A small, mostly hydrophobic patch broken up by prolines and arginines poses an awkward chemical problem: a binder has to cover the oily parts without stranding the charges or exposed backbone beside them. This patch belonged to an archaeal MoaD/ThiS family protein, whose strands supplied valines, a leucine and an isoleucine, with the prolines and arginines in neighboring loops.

The target sequence: MESIRITFKNPRRGEPITVEVGRNSKLEEAIRKAGYLPGGVVVLKGSRPVPHVERVEEGEYTLIEVASGG

The starting design, a helical minibinder of 91 residues: NEEIEEEIERIKAEIKAALKLMRYLIRGAGLSDEEIELGIAISKELIKLLKKLIEVTGVDLKILRGMIEFYENYLEKLEEERKERKKKKKQ

Predicted structure:
């Protein structure tokens, strides 16, 4: 099926990263495509923590790096 | 039934994600203003999720109530810290 575009905003990095994934892809796939290890981040939609196994929704997510010092 | 079990697993997964972030925030000394706002928002969400888990499962475990109390107290401390920072910025 068609792809959707996901934008990750990382407050510590400045530039949002946009990736394209399949409509039914899990968030974990989008996280990896953005260049992050899923185990090192927590992803939010608004203020809601989104489990990595949840299907992605088109739009913007906030990505917080929790594994790196810093 | 499977619909209820799937909802329970979703709630548990959301709690796990929230706790991962909270562990990071609680360990950090000197939280930024943005981290304070994030901690407030996530504490509220975590309390809601824990209460929802109790509601959906019908199981009111002492440990779940203890977690709710812990994060309610943490939320209060974060709100006080935010207020104190606003006070210092007026000086």

Every structure and binding outcome here was computed, and none was measured. Each candidate was compared with the parent, the best design up to that point. Replaced residues are always the binder's, and the partners they contact are the target's.

## Candidate 1: positions 35 and 42

In helix 2, Glu35 to Asp shortened a salt-bridge partner of the target's Arg12, and Ile42 to Phe enlarged a residue resting on its Leu44. The variant was predicted to bind far worse, with no reliable pose. Lost reach or added bulk could have been responsible.

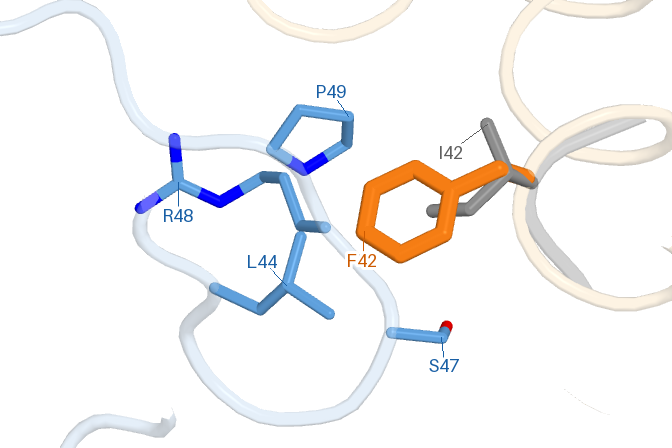
Ile42 to Phe overlaid on the parent's pose near target Leu44 and Pro49, with the old side chain gray, the new one orange and target residues blue. Only one of the repeated predictions is pictured each time, with dashes for its possible hydrogen bonds; the text goes by what most predictions agree on, which may be fewer bonds.

## Candidate 2: position 17

Ala17 to Leu changed a helix 1 residue that only grazed the target's Val42 and Pro49. The model reported greatly improved binding, and this became the parent. Leucine lay against Pro49, Val50 and Pro51, probably covering surface that alanine could not reach. That apparently outweighed losing binder Ala18's packing and a backbone hydrogen bond from binder Lys20.

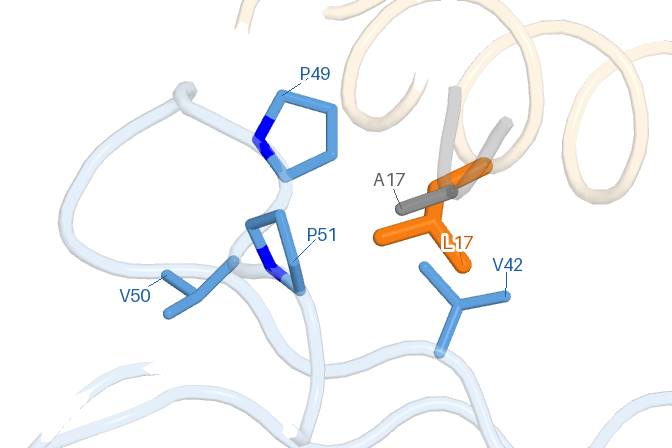
Ala17 to Leu, with target Val42, Pro49, Val50 and Pro51.

## Candidate 3: positions 18 and 34

Ala18 to Ser and Glu34 to Trp replaced residues that brushed the target's Pro49 and Pro11, respectively. The model said the interface weakened. Serine remained marginal while tryptophan gained packing on Pro11 and Ile64, so the contacts did not explain the decline.

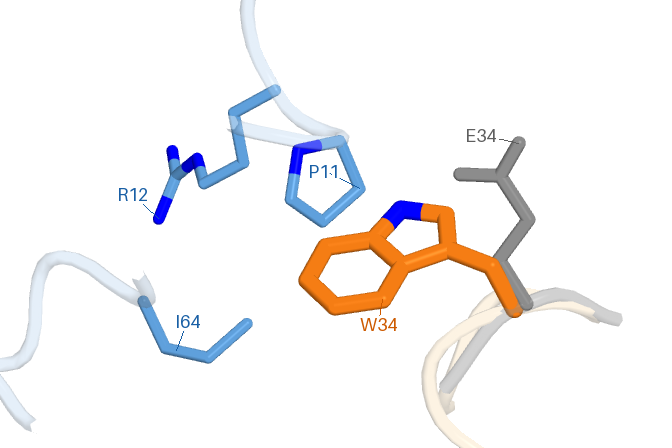
Glu34 to Trp, with target Pro11, Arg12 and Ile64.

## Candidate 4: positions 14 and 45

Glu14 to Val came with Glu45 to Asp. Both glutamates had leaned on the target's Arg48; Glu14 also formed a salt bridge with it and touched Pro51, despite sitting near the like-charged Glu54. The computed effect was unfavorable. Valine kept the packing and Asp45 took up a bridge to Arg48, but perhaps not an equivalent one. Binder Ile42 also left Leu44 for Pro49.

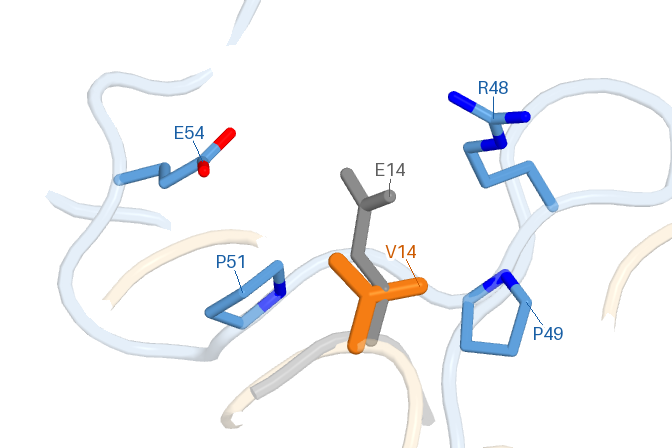
Glu14 to Val, with target Arg48, Pro49, Pro51 and Glu54.

## Candidate 5: positions 17 and 24

Leu17 to Trp altered the contact with the target's Pro49 to Pro51 stretch, while Tyr24 to Gly removed a hydrogen bond to Arg12 and packing on Val66. Predicted binding was far looser than the parent's, with no dependable pose. Tryptophan may have been too large, and glycine both strips away contacts and tends to destabilize helices.

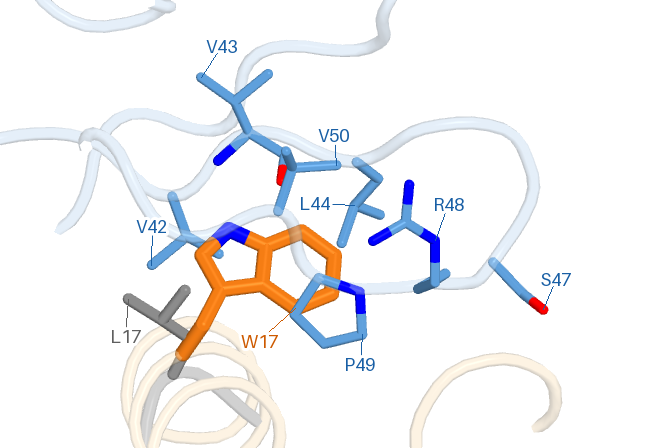
Leu17 to Trp overlaid on the parent's pose, near target Val42, Leu44, Pro49 and Val50.

## Candidate 6: positions 21 and 45

Leu21 to Asn changed the helix 1 residue covering the target's Val42, Leu44 and Ile64, and Glu45 to Leu changed one against Arg48. This pair was expected to bind much worse, and the model could not place it confidently. A polar amide on that hydrophobic strand surface was a plausible cause, though not isolated.

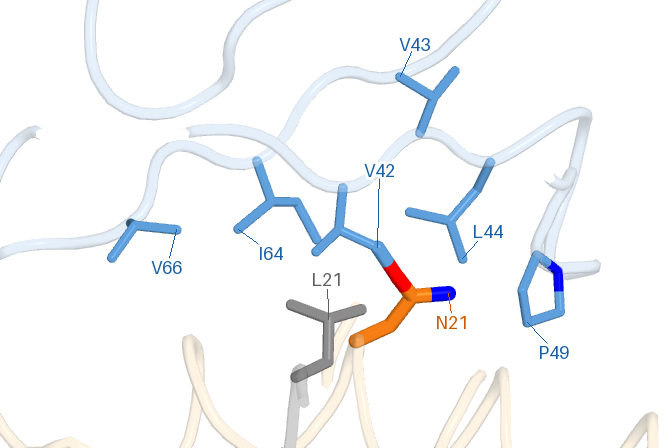
Leu21 to Asn, with target Val42, Leu44, Ile64 and Val66.

## Candidate 7: positions 17 and 80

Leu17 to Glu put a charge at the contact with the target's Pro49, Val50 and Pro51. Glu80 to Lys, in helix 3, replaced a residue with no lasting target contact. Modelled binding was essentially unaltered, and the parent stayed. Glu17 touched the area only lightly, but binder Ala18 and Glu45 picked up Pro49 and Lys20 regained its bond to Val41, which may have compensated.

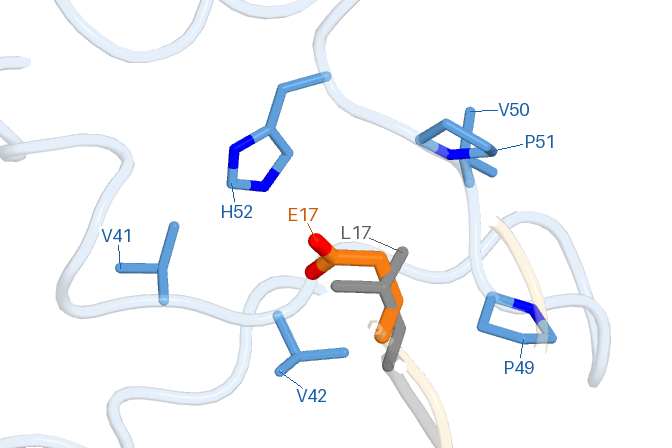
Leu17 to Glu, with target Val41, Val42 and Pro49 through His52.

## Candidate 8: positions 10 and 20

Arg10 to Val replaced a residue just within reach of the target's Glu54. Lys20 to Gln replaced one that hydrogen-bonded to the Gly39 backbone and lay across Val42 and Val66. The model indicated a much weaker interface. Val10 merely skimmed Pro51, and glutamine kept the packing but lost the bond, suggesting that a long, positive side chain suited position 20.

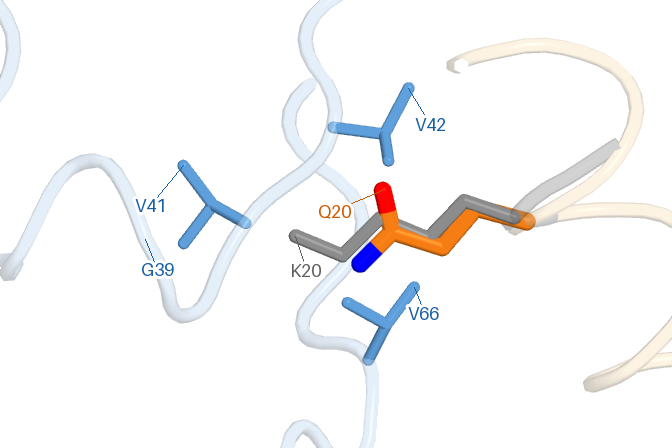
Lys20 to Gln, with target Gly39, Val41, Val42 and Val66.

## Candidate 9: positions 20 and 38

Lys20 to Arg revisited the contact with the target's Gly39, Val42 and Val66, alongside Leu38 to Ile, where leucine had rested on Ile64. The prediction was favorable, and both were carried forward. Arginine preserved lysine's contacts, Ile38 moved to Pro11, and binder Glu14 and Ile42 gained Pro49, the latter leaving Leu44. The benefit may have come from this repacking, but neither replacement could be credited alone.

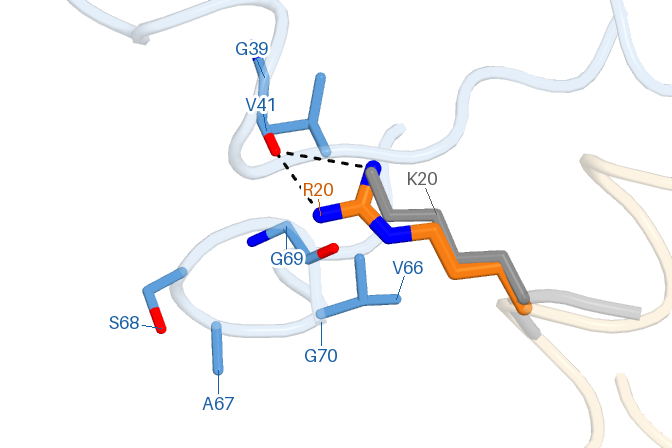
Lys20 to Arg, with target Gly39, Val41, Val66 and Ala67.

## Candidate 10: positions 13 and 35

Ala13 to Asn changed a small residue against the target's Pro51, and Glu35 to Lys reversed the charge paired with Arg12. Compared with the parent, they produced far looser predicted binding. Asn13 hardly met Pro51, Lys35 found no stable partner, and binder Ile38 lost Pro11. Swapping attraction to Arg12 for repulsion probably contributed.

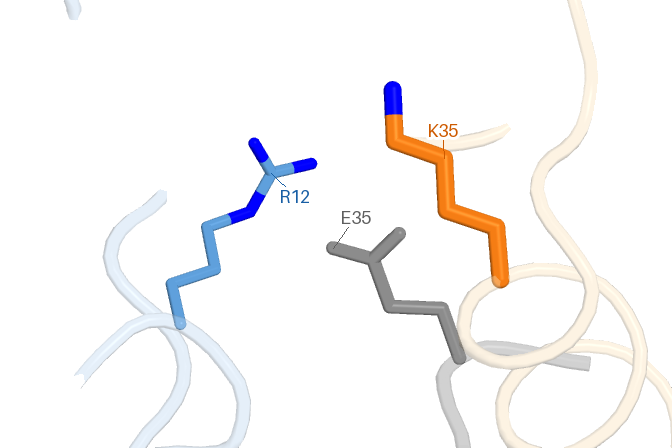
Glu35 to Lys, with target Arg12.

## Candidate 11: positions 35 and 45

Glu35 to Val removed the acid facing the target's Arg12. Glu45 to Asp shortened a residue that now hydrogen-bonded to Ser47 and packed against Ser47 and Arg48. The variant was computed to bind far worse and had no convincing pose. The lost salt bridge was again a suspect, although Asp45 had also appeared in a weaker design.

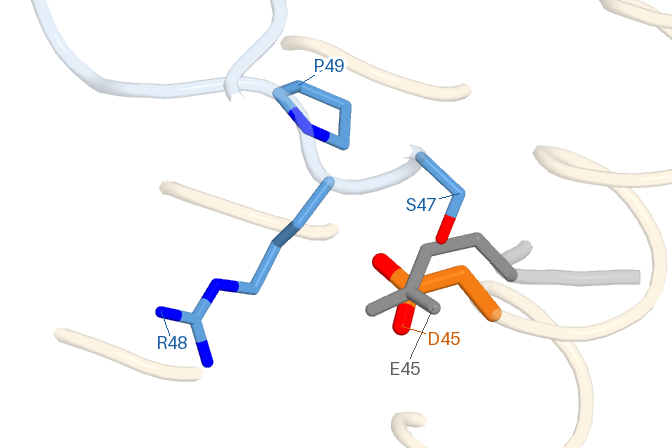
Glu45 to Asp, with target Ser47, Arg48 and Pro49.

## Candidate 12: positions 20 and 24

Arg20 to Leu and Tyr24 to Phe removed the groups hydrogen-bonding to the target's Gly39 backbone and Arg12, respectively. The model returned severely impaired binding. Leu20 still covered Val42 and Val66, and Phe24 lay on Arg12, Ile64 and Val66. Packing alone apparently could not make up for losing both polar contacts.

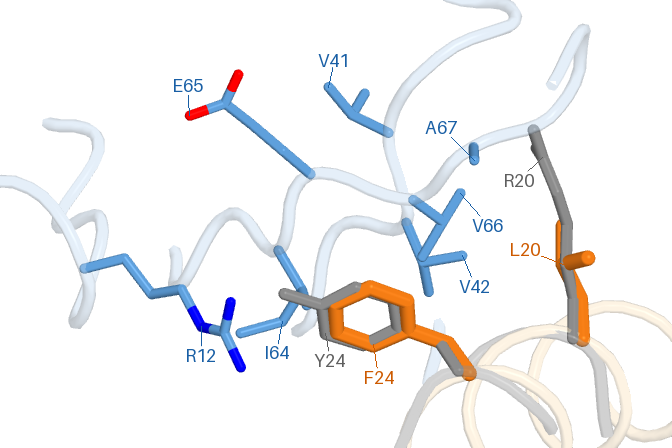
Tyr24 to Phe and Arg20 to Leu, with target Arg12, Val42, Ile64 and Val66.

## Candidate 13: position 45

Glu45 to His, on its own, changed the residue beside the target's Ser47 and Arg48. According to the model, it weakened the interface. Histidine sat on Arg48 and Pro49 without the Ser47 hydrogen bond, and binder Glu14 and Ile38 each lost a proline contact. Glutamate's reach and charge together probably suited this loop better.

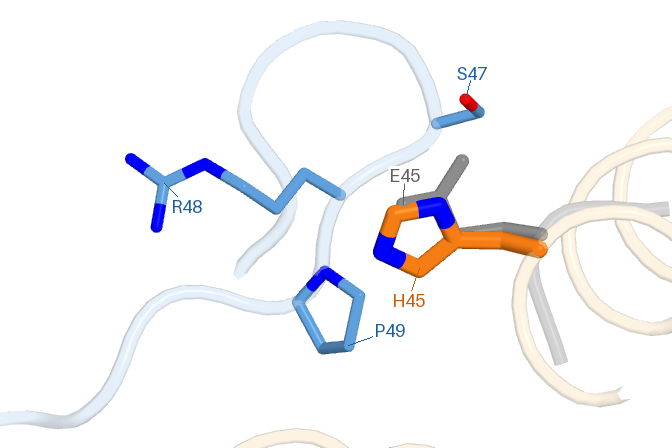
Glu45 to His, with target Ser47, Arg48 and Pro49.

## Candidate 14: positions 17 and 21

Leu17 to Tyr enlarged the residue on the target's Pro49 to Pro51 stretch, and Leu21 to Ala shrank the one on Val42, Leu44 and Ile64. The modelled effect was strongly unfavorable, leaving no trustworthy pose. Crowding at one position, a cavity at the other, or both could account for it.

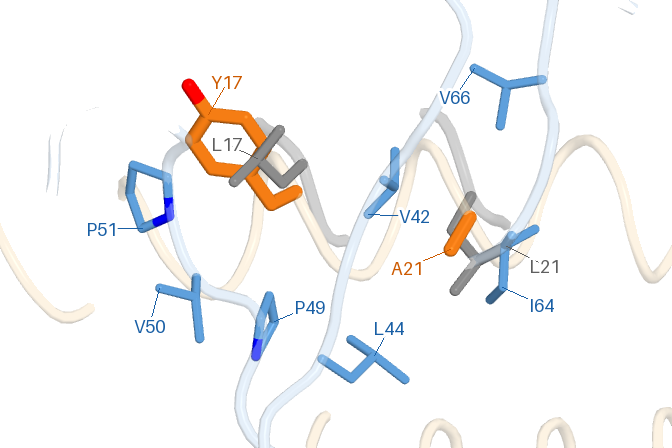
Leu17 to Tyr and Leu21 to Ala, with target Val42, Leu44, Pro49, Pro51 and Ile64.

## Candidate 15: positions 21 and 34

Leu21 to Thr changed the same strand contact. Glu34 to Asp shortened a residue that by now formed a salt bridge with the target's Lys9 and touched Pro11. Predicted binding fell far below the parent's, and the pose was uncertain. Threonine was probably too short and polar to stand in for leucine, though aspartate may have shared the blame.

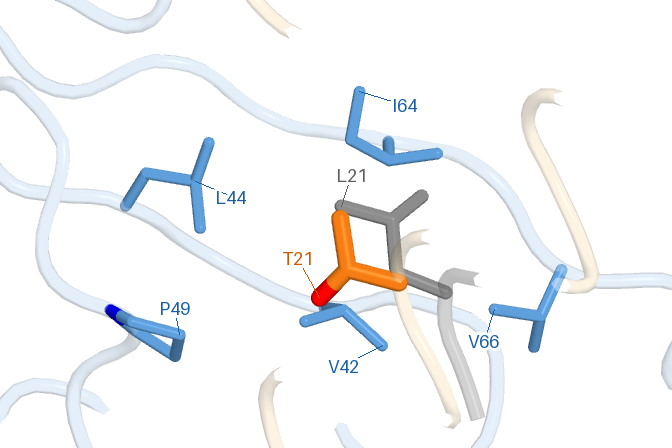
Leu21 to Thr, with target Val42, Leu44, Ile64 and Val66.

## Candidate 16: positions 24 and 42

Tyr24 to His replaced the ring that bonded to the target's Arg12 and covered Ile64 and Val66. Ile42 to Val trimmed a residue then resting on Pro49. The variant was predicted to bind better and became the parent. His24 kept Val66 and hydrogen-bonded to the Glu65 backbone, while the binder's new Val42 settled on Leu44. Either could have helped, and tyrosine's bond to Arg12 appeared replaceable.

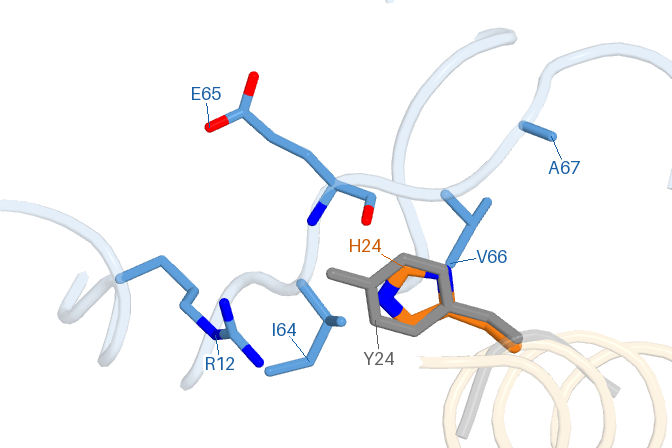
Tyr24 to His, with target Arg12, Ile64, Glu65 and Val66.

## Candidate 17: positions 9 and 32

Glu9 to Lys in helix 1 and Ser32 to Ile in the following loop replaced residues with no consistent target contact. The model showed improved binding, and both were kept. Binder Lys9 still had no steady partner, but Ile32 packed against the target's Pro11 and Arg12. That new hydrophobic contact was the likelier contributor, though it was not tested alone and binder Arg20 and Ile38 lost packing.

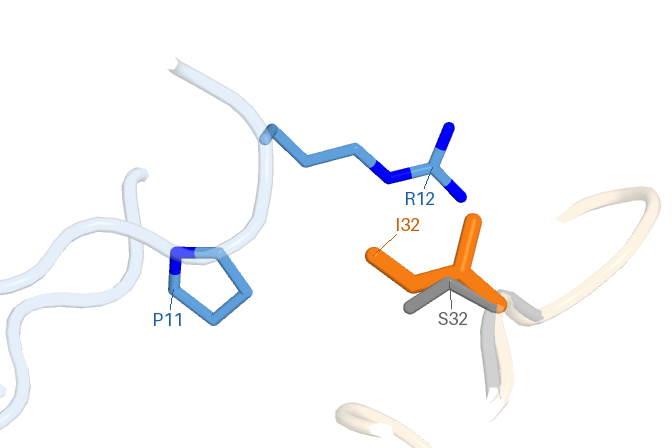
Ser32 to Ile, with target Pro11 and Arg12.

## Candidate 18: positions 17 and 30

Leu17 to Ala undid the earlier replacement at the target's Pro49, Val50 and Pro51. Gly30 to Lys changed a loop residue whose backbone hydrogen-bonded to Arg12. The model said this weakened the interface. Lys30 retained the bond, but Ala17 scarcely reached Val42 and Pro49. Lost coverage was the probable cause, despite binder Arg20 gaining contacts with Val41 and Val42.

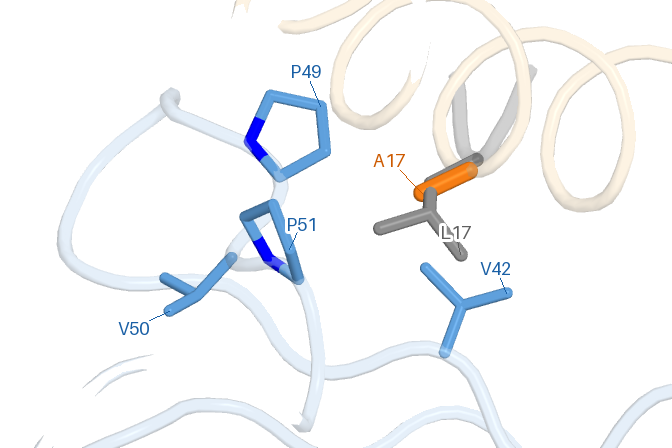
Leu17 to Ala, with target Val42, Pro49, Val50 and Pro51.

## Candidate 19: positions 21 and 45

Leu21 to Lys put a charge at the contact with the target's Val42, Leu44 and Ile64. Glu45 to Val replaced a residue now only skirting Ser47 through Pro49. The computed result was strongly unfavorable. The binder adopted a different pose, with Lys21 bonding to the Pro38 and Val41 backbones and Val45 on Pro49 and Pro51. Avoiding a buried charge may have driven the shift.

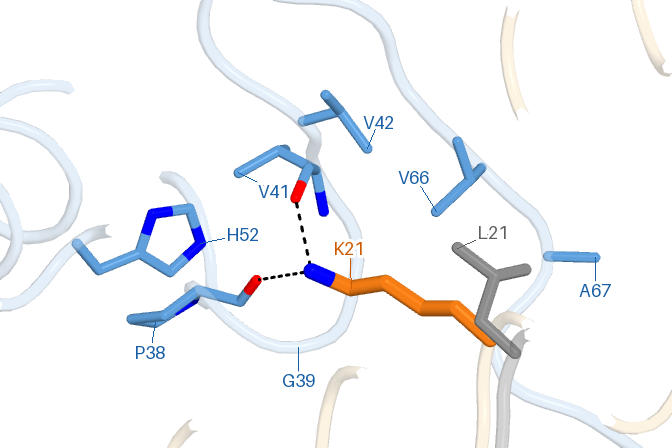
Leu21 to Lys, with the old binder overlaid on the new pose near target Pro38, Gly39, Val41 and Val66.

## What the predictions favor

Candidate 17 was the best overall, with a confidently modelled interface and far better predicted binding than the start. It carried Glu9 to Lys, Ala17 to Leu, Lys20 to Arg, Tyr24 to His, Ser32 to Ile, Leu38 to Ile and Ile42 to Val.

The final sequence: NEEIEEEIKRIKAEIKLALRLMRHLIRGAGLIDEEIEIGIAVSKELIKLLKKLIEVTGVDLKILRGMIEFYENYLEKLEEERKERKKKKKQ

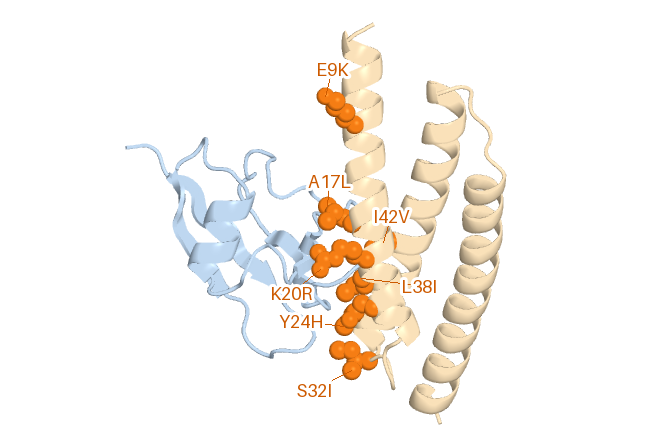
The final complex, with the target pale blue, the binder pale orange and side chains that differ from the start as orange spheres.

The predictions favored medium-sized aliphatic residues over the target's hydrophobic surface: binder Leu21 on Val42, Leu44 and Ile64, Leu17 on Pro49 through Pro51, Val42 on Leu44, and Ile32 on Pro11 and Arg12. Position 17 seemed to need more reach than alanine offered, although a glutamate variant held level.

Around that core, they favored hydrogen-bond donors for exposed target backbone, with binder Arg20 reaching Gly39 and Ala67, and His24 reaching Glu65. The target's arginines were best met by full-length glutamates, Glu35 for Arg12 and Glu14 for Arg48. Binder Gly30 added a backbone bond to Arg12, Glu34 rested on Pro11, and glutamate remained preferred at the more peripheral position 45.

The changes to avoid, mostly inferred from paired replacements, were small, polar or charged residues at binder position 21, aromatics at 17 or 42, loss of the long basic side chain at 20, and shortening, neutralizing or reversing the acid at 35.